# Side-chain swaps in a minibinder against Mpv17-like protein

The target, an amniote Mpv17-like protein: MASWWRAFPQAARRYPWPTNVLLYAGLFSAGDALQQRLRGGPADWRQTRRVATLAVTFHGNFNYVWLRLLERALPGRAPRTVLAKVLCDQTVGGPIALSAFYVGMSVLQGKDDIFLDLKQKFWNTYKSGLMYWPFVQLTNFSLVPVHWRTAYTGLCAFLWATFLCFSQQSGDGTLQSIFIFLRRKEASDKSPEK

The starting binder, 81 residues long: DIEALKMYLKFLKFFAAILKAALKKVKELLDNGDYSRYDEDTTPEDIELLIATIEFYIRFIEFEIRKTEEEIRREEEEERQ

In silico complex, binder last:
Amino acid sequence: MASWWRAFPQAARRYPWPTNVLLYAGLFSAGDALQQRLRGGPADWRQTRRVATLAVTFHGNFNYVWLRLLERALPGRAPRTVLAKVLCDQTVGGPIALSAFYVGMSVLQGKDDIFLDLKQKFWNTYKSGLMYWPFVQLTNFSLVPVHWRTAYTGLCAFLWATFLCFSQQSGDGTLQSIFIFLRRKEASDKSPEK
Amino acid sequence: DIEALKMYLKFLKFFAAILKAALKKVKELLDNGDYSRYDEDTTPEDIELLIATIEFYIRFIEFEIRKTEEEIRREEEEERQ
Repeated sequence: MASWWRAFPQAARRYPWPTNVLLYAGLFSAGDALQQRLRGGPADWRQTRRVATLAVTFHGNFNYVWLRLLERALPGRAPRTVLAKVLCDQTVGGPIALSAFYVGMSVLQGKDDIFLDLKQKFWNTYKSGLMYWPFVQLTNFSLVPVHWRTAYTGLCAFLWATFLCFSQQSGDGTLQSIFIFLRRKEASDKSPEK
Repeated sequence: DIEALKMYLKFLKFFAAILKAALKKVKELLDNGDYSRYDEDTTPEDIELLIATIEFYIRFIEFEIRKTEEEIRREEEEERQ
């Protein structure tokens, strides 16, 4: 029993950069698949390939480098240091990753104006992240058992990736747009009146 | 749209409730001196900072709740006219 689980942590430890890239590709792909499933209609695997490509070429690499820079500048796991890391991430790392997502997806989709989605959705999506990520971190450190913190953060990252893909395809970057969509779907299922 | 805002309001209230549970848990840990869930060099001042941060964020969420409630009232008023 113990020997097989040691191989998984050792592989991640030995190849942390490729592991992070693969995790990001998986999160973006699964998030896109989920949001397509919730929207309905035929699956568009070209779109899933686009998000995976962006995760492999930019976000996985950026995240790895950014987390290493944060740890070098703000070493440690004391609550004070963790809160400082969150602040730096929300003011620097987050904006960069978000900008790369909207512009990168527009480029991969072949759009004429690659900055249109960014202009229309950046501020809304950034505000949604300011709502979401502090909640995730505060609940993680306060309520989640230490052993499960990585799994919890991974689930939350998956949900965020789903939200980003939804916002790029259908939403406007606000959390409210999810509820507008869910309200329309509920109304359609029960009895569309006019 | 009003119904979507009401769903969003329920979501915000759910977030606030979870944060309040988190605040209660951290206060219990401070009172009991149980720092096992944190790094070994964690001080009581670090836990007090975490408590203050949660309290601040709860106030932020409560502000968003009031803002959303006012927006719902405004849209209900417009529908009556």

The site was largely helical and hydrophobic. Target Met131, Phe135, Leu138 and Leu143 ran through its middle, with Phe179 toward one end and a basic rim of Arg77, Arg80 and Arg149 toward the other. The binder covered it with two helices and their connecting loop. Below, residues numbered 77 or higher are the target's, and lower numbers are the binder's.

All structures and binding outcomes here were computed, and none was measured. Each mutant was made from the template, the best design so far, and its swaps were kept only if the prediction improved.

## The first helix and the loop

The first mutant combined Met7→Trp, Phe11→Asn and Ala22→Phe. Met7 and Phe11 had rested on target Phe179, and Ala22 on Leu143. The way I saw it, this was a large loss for predicted binding. Trp7 and Asn11 still reached Phe179, while Phe22 met Leu138 and Ser142, and binder Lys25 and Val26 lost their contacts. I suspected crowding at 22 and a poor match between asparagine and an aromatic ring.

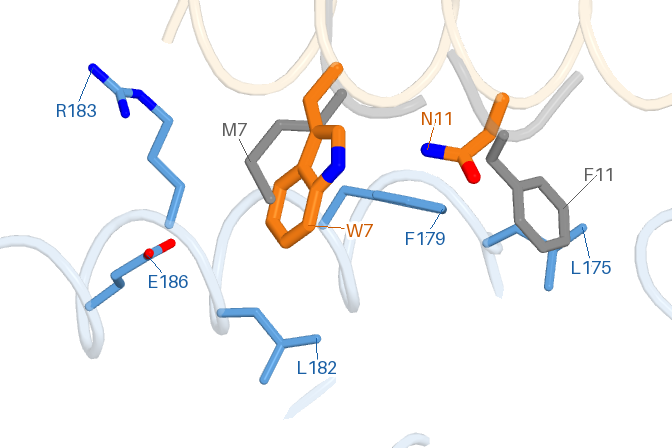
Met7→Trp and Phe11→Asn near target Phe179, Leu182 and Arg183, with old side chains gray, new ones orange and target residues blue. Only one of the repeated predictions is pictured each time, with dashes for its possible hydrogen bonds; the text goes by what most predictions agree on, which may be fewer bonds.

Next came Phe11→Leu, Val26→His and Asp46→Trp, altering contacts with target Phe179 and Ser142 and a salt bridge to Arg80. Modelled against the target, this mutant showed about the same affinity. Leu11 kept Phe179, His26 hydrogen-bonded to Ser142, and Trp46 lay against Ala78, Pro79 and Val82, perhaps repaying the lost bridge.

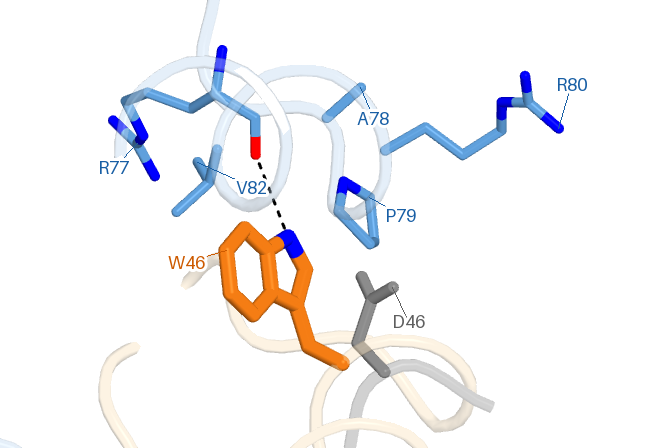
Asp46→Trp beside target Arg77, Pro79, Arg80 and Val82.

Tyr8→Phe, Lys13→Gln and Arg37→Phe followed. Tyr8 had touched target Gln176 and Phe179, Lys13 had no regular partner, and Arg37 had bonded to the backbone of Phe141 and Val144. Under these swaps, predicted affinity held steady. Phe8 kept both partners, and Phe37 traded those bonds for packing along Ser142 to Pro145, apparently an even exchange.

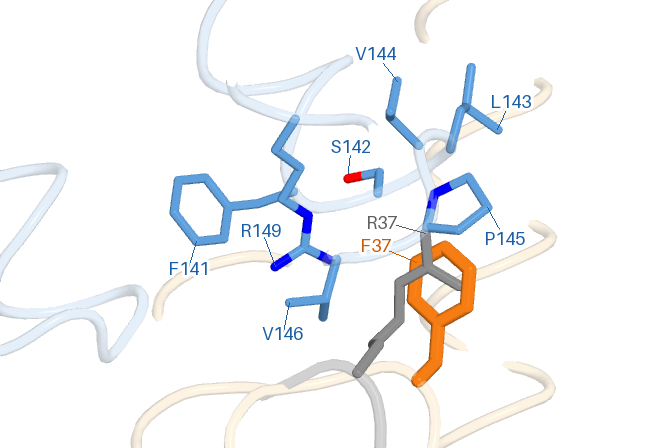
Arg37→Phe beside target Phe141 through Val146 and Arg149.

Ala4→Val, Leu19→Trp and Asp39→Gln changed residues that had met, respectively, target Phe179 and Ile180, Phe135 and Leu138, and Arg77. I read the prediction as a large loss for binding. The binder could not be placed reliably, leaving no contacts to interpret. An oversized tryptophan at 19 was my guess.

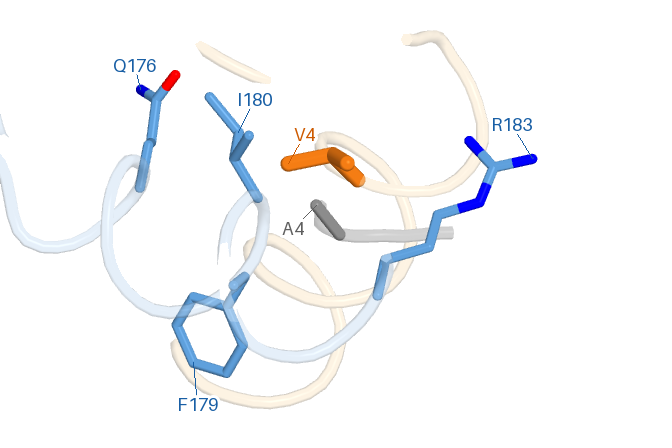
Ala4→Val near target Phe179 and Ile180.

Leu19→Tyr and Ala22→Ser, facing the hydrophobic middle, came with Tyr38→Arg, where the tyrosine had leaned on target Phe141. Assessed against the target, the mutant lost predicted affinity. Tyr19 bonded to the Phe135 backbone but left Leu138, Ser22 bonded to Ser142, and Arg38 sat near Arg149. Charge repulsion and lost packing may have outweighed the new bonds.

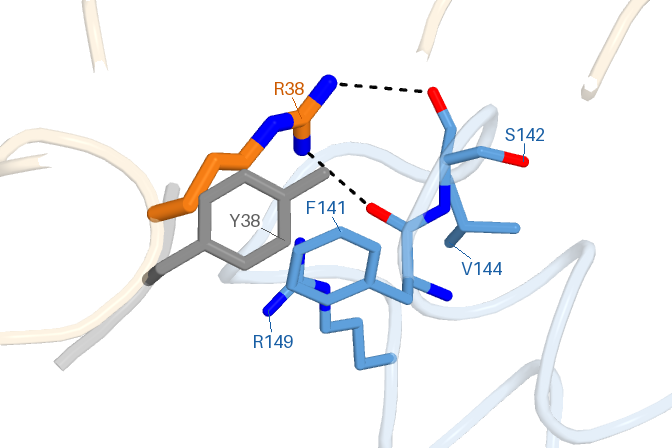
Tyr38→Arg near target Phe141 and Arg149.

Another mutant carried Asp1→Asn, Leu19→Lys and Glu64→Arg. Asp1 had no lasting contact, Leu19 had spanned target Phe135 and Leu138, and Glu64 had touched Met131. Computed affinity went down sharply. Lys19 bonded to Thr139 and the Phe135 backbone but left Leu138, and Arg64 and Phe60 both came off Met131. Placing a charge in the greasy patch was probably costly.

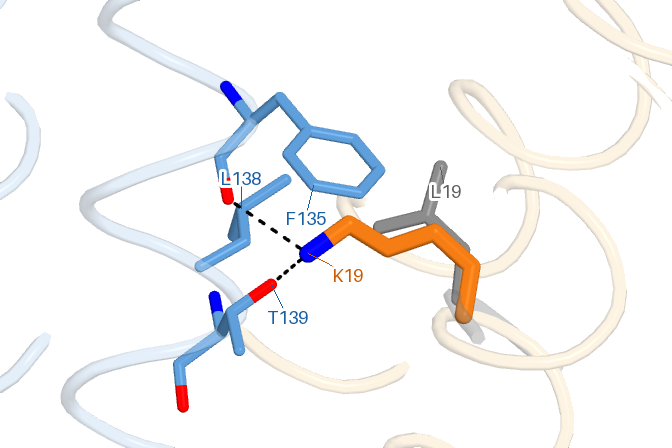
Leu19→Lys among target Phe135, Leu138 and Thr139.

Met7→Tyr, Ala22→Val and Tyr38→Val replaced side chains lying on target Phe179 and Arg183, Leu143, and Phe141. To my eye, this was a loss for modelled binding. Tyr7 gave up Arg183, and Val38 lost the bond to the Phe141 backbone. Val22 added Thr139 and Ser142, but Lys25 and Val26 disengaged, again suggesting limited room.

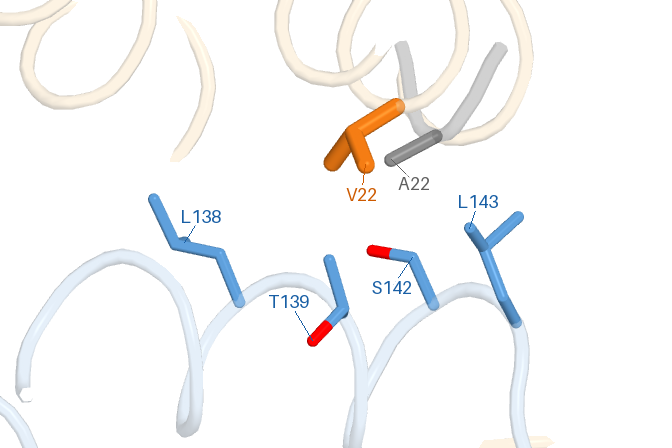
Ala22→Val near target Thr139, Ser142 and Leu143.

## The second helix and its neighbours

Phe15→Trp, Asp46→Trp and Leu49→Asp were tried together. Phe15 had met target Phe135, Asp46 had paired with Arg80, and Leu49 had covered Arg80 and Leu83. Set against the target, the mutant showed essentially unchanged computed affinity. Trp15 extended to Met131 and Tyr132, while Trp46 and Asp49 settled on Pro79. Broader aromatic packing may have offset the loss of Arg80.

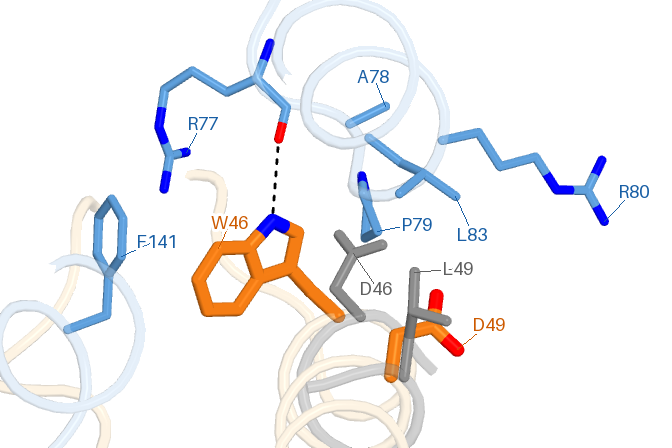
Asp46→Trp and Leu49→Asp near target Pro79, Arg80 and Leu83.

Leu12→Tyr, Ala22→Ser and Ile54→Val altered the partners of target Met131, Leu143 and Leu138. Under these swaps, predicted affinity fell. All three pairings survived and Ser22 bonded to Ser142, although Lys25 and Glu64 lost their contacts. The contacts offered no clear explanation.

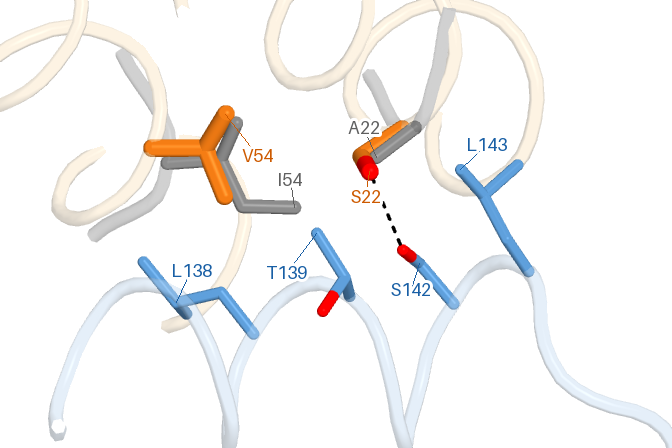
Ala22→Ser and Ile54→Val near target Leu138, Ser142 and Leu143.

Then came Tyr8→Leu, Ile18→Leu and Tyr57→Leu. Tyr8 had touched target Gln176 and Phe179, and Ile18 Phe135. Tyr57 had nestled among Met131, Pro134, Phe135 and Leu138, bonding to the Met131 backbone. As I saw it, predicted binding suffered a large loss. Leu8 and Leu18 kept their partners, but Leu57 retained only Pro134 and Phe135 and no hydrogen bond, making it my main suspect.

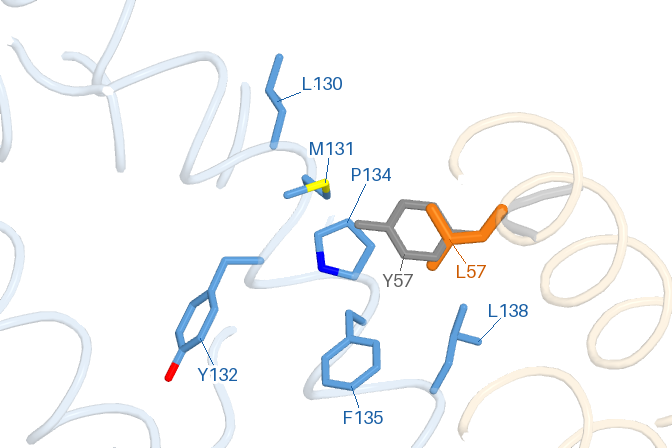
Tyr57→Leu among target Met131, Pro134, Phe135 and Leu138.

Arg37→His, Leu49→Ala and Tyr57→Ala changed the loop's link to target Phe141 and Val144, the cover over Arg80 and Leu83, and that same central tyrosine. Modelled on the target, this mutant lost affinity. His37 bonded to Phe141, Ser142 and Arg149, but Ala49 left Leu83 and Ala57 only grazed Leu138. The alanines probably left too much unfilled.

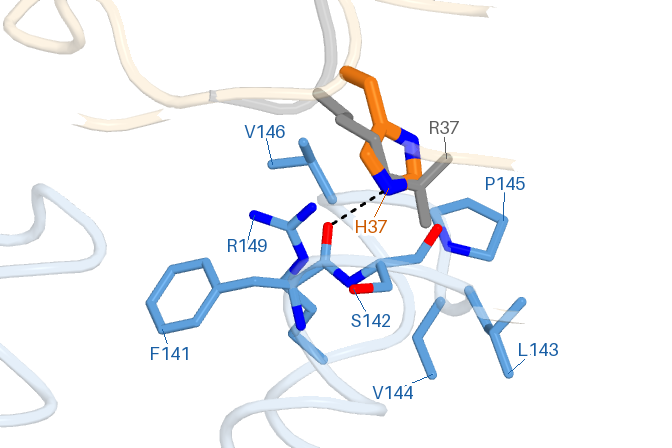
Arg37→His beside target Phe141, Ser142, Val144 and Arg149.

## The central patch and its edges

Phe15→Met, Asp39→Ala and Ile61→Ser came next. Phe15 had lain on target Phe135, Asp39 had formed a salt bridge with Arg77, and Ile61 had touched Met131. Predicted affinity went up, and this mutant became the template. Met15 spanned Met131 and Phe135, Ala39 still touched Arg77, and Ser61 made no firm contact. Tyr57 shifted its bond to the Leu130 backbone. Flexible methionine may have fitted better, though no swap was tested alone.

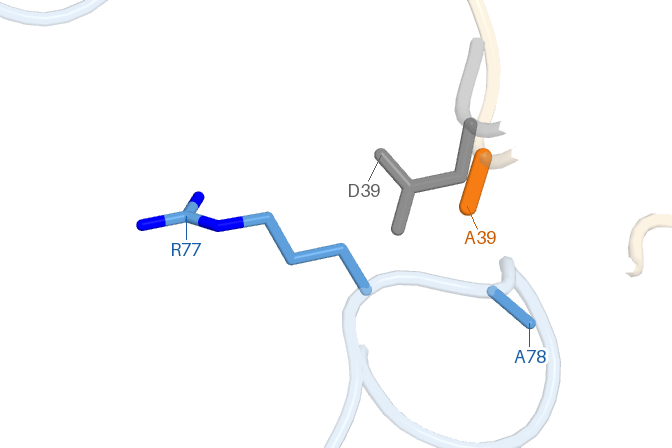
Asp39→Ala beside target Arg77 and Ala78.

The new template received Asp1→His, Phe11→Val and Ile47→Glu. Phe11 had rested on target Phe179, while Asp1 and Ile47 had merely brushed Arg183 and Pro79. I took the result as a large loss for predicted binding. Val11 still reached Phe179, Glu47 had no stable partner, and Leu12 and Met15 came off Met131. Valine, small and a poor helix former, may have unsettled the first helix.

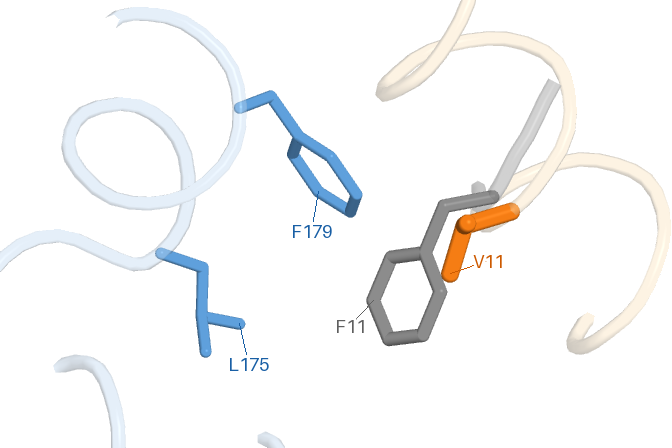
Phe11→Val near target Leu175 and Phe179.

Met15→Val, Thr43→Ile and Leu50→Phe followed. Met15 had bridged target Met131 and Phe135, Thr43 had been free, and Leu50 had skimmed Leu83, Leu138 and Ser142. Evaluated against the target, the mutant lost computed affinity. Phe50 engaged Leu83, Leu138 and Phe141, but Val15 missed Met131 and Tyr38 lost its bond to Phe141. Position 15 seemed to need more reach.

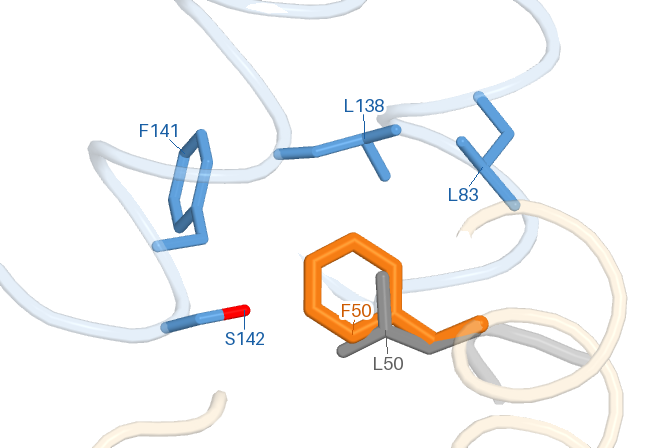
Leu50→Phe among target Leu83, Leu138 and Phe141.

Ile18→Thr, Arg37→His and Tyr57→Gln altered packing on target Phe135 and Thr139, the loop's bonds to Phe141 and Val144, and the bond to Leu130. Under these swaps, expected affinity stayed about level. Thr18 kept Phe135, and His37 kept only its backbone bond to Arg149. Gln57 touched Leu138 and bonded to the Met131 backbone, perhaps supplying what leucine and alanine could not.

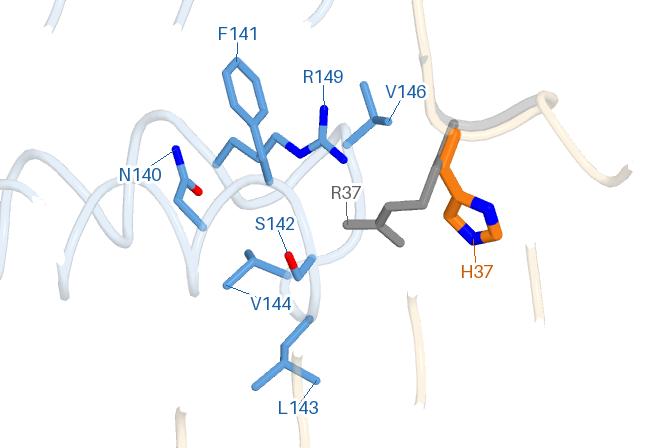
Arg37→His near target Phe141, Val144 and Arg149.

Thr53→Ala, Ile54→Leu and Tyr57→His changed three neighbours of target Leu138, of which Thr53 had also touched Leu83 and Tyr57 Leu130 and Pro134. The way I read it, this was a gain for predicted binding, and the mutant became the template. Ala53 kept Leu83 and Leu54 kept Leu138. His57 bonded to the backbones of Met131 and Phe135 while packing against both, plus Pro134 and Leu138. A compact polar ring plausibly suited this hollow, though the other swaps may have contributed.

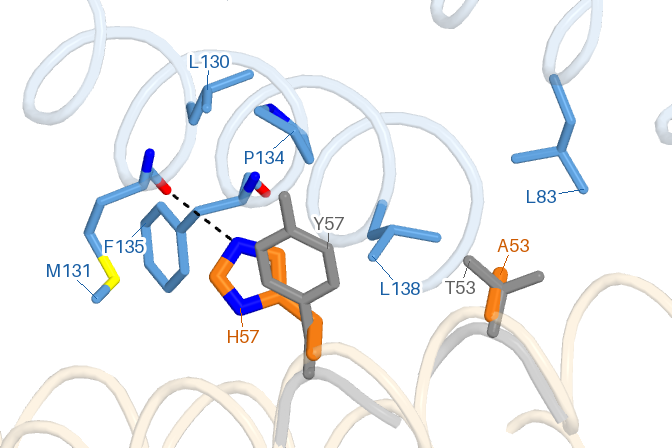
Tyr57→His and Thr53→Ala near target Leu83, Met131, Phe135 and Leu138.

Ala4→Gly, Leu29→Glu and Ser61→Ile were made on that template. Ala4 had sat on target Phe179 and Ile180, Leu29 had no consistent partner, and Ser61 had grazed Met131. Modelled against the target, the mutant showed little change in affinity and was not kept. Gly4 and Ile61 made only glancing contacts, while binder Glu3 gained a salt bridge to Arg183, possibly compensating for looser packing.

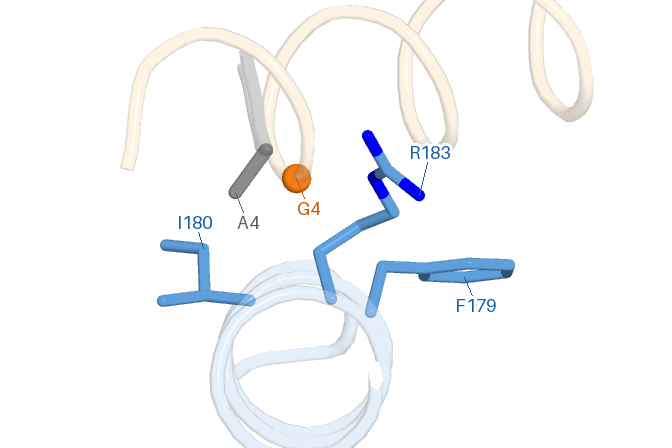
Ala4→Gly near target Phe179, Ile180 and Arg183.

## The whole interface

The best design carried Phe15→Met, Asp39→Ala, Thr53→Ala, Ile54→Leu, Tyr57→His and Ile61→Ser. It was predicted to bind far better than the start, with a confidently modelled interface.

Its sequence: DIEALKMYLKFLKFMAAILKAALKKVKELLDNGDYSRYAEDTTPEDIELLIAALEFHIRFSEFEIRKTEEEIRREEEEERQ

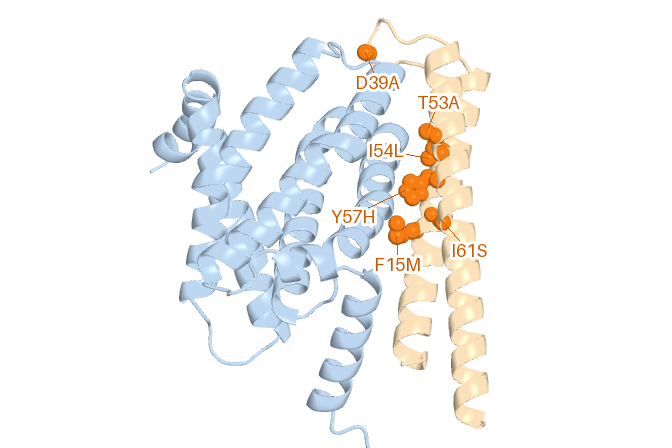
The final complex, with the target pale blue, the binder pale orange and side chains changed from the start as orange spheres.

Because swaps always came in threes, each positional preference remained an inference. Along the binder's first helix, the predictions favored well-fitted hydrophobic side chains: phenylalanine or leucine at 11 against target Phe179, a long residue such as methionine at 15 across Met131 and Phe135, leucine at 19 on Phe135, and a small alanine at 22 beside Leu143. On the second helix, they favored a side chain at 57 that could both pack and hydrogen-bond to the target backbone, best of all histidine accompanied by Ala53 and Leu54. In the loop they favored Tyr38 on Phe141, whereas the salt bridges from 39 and 46 appeared dispensable.

The predictions argued against short side chains at 11 or 15, bulky or charged ones at 19, anything larger than alanine at 22, positive charge at 38 near target Arg149, and a purely aliphatic residue at 57.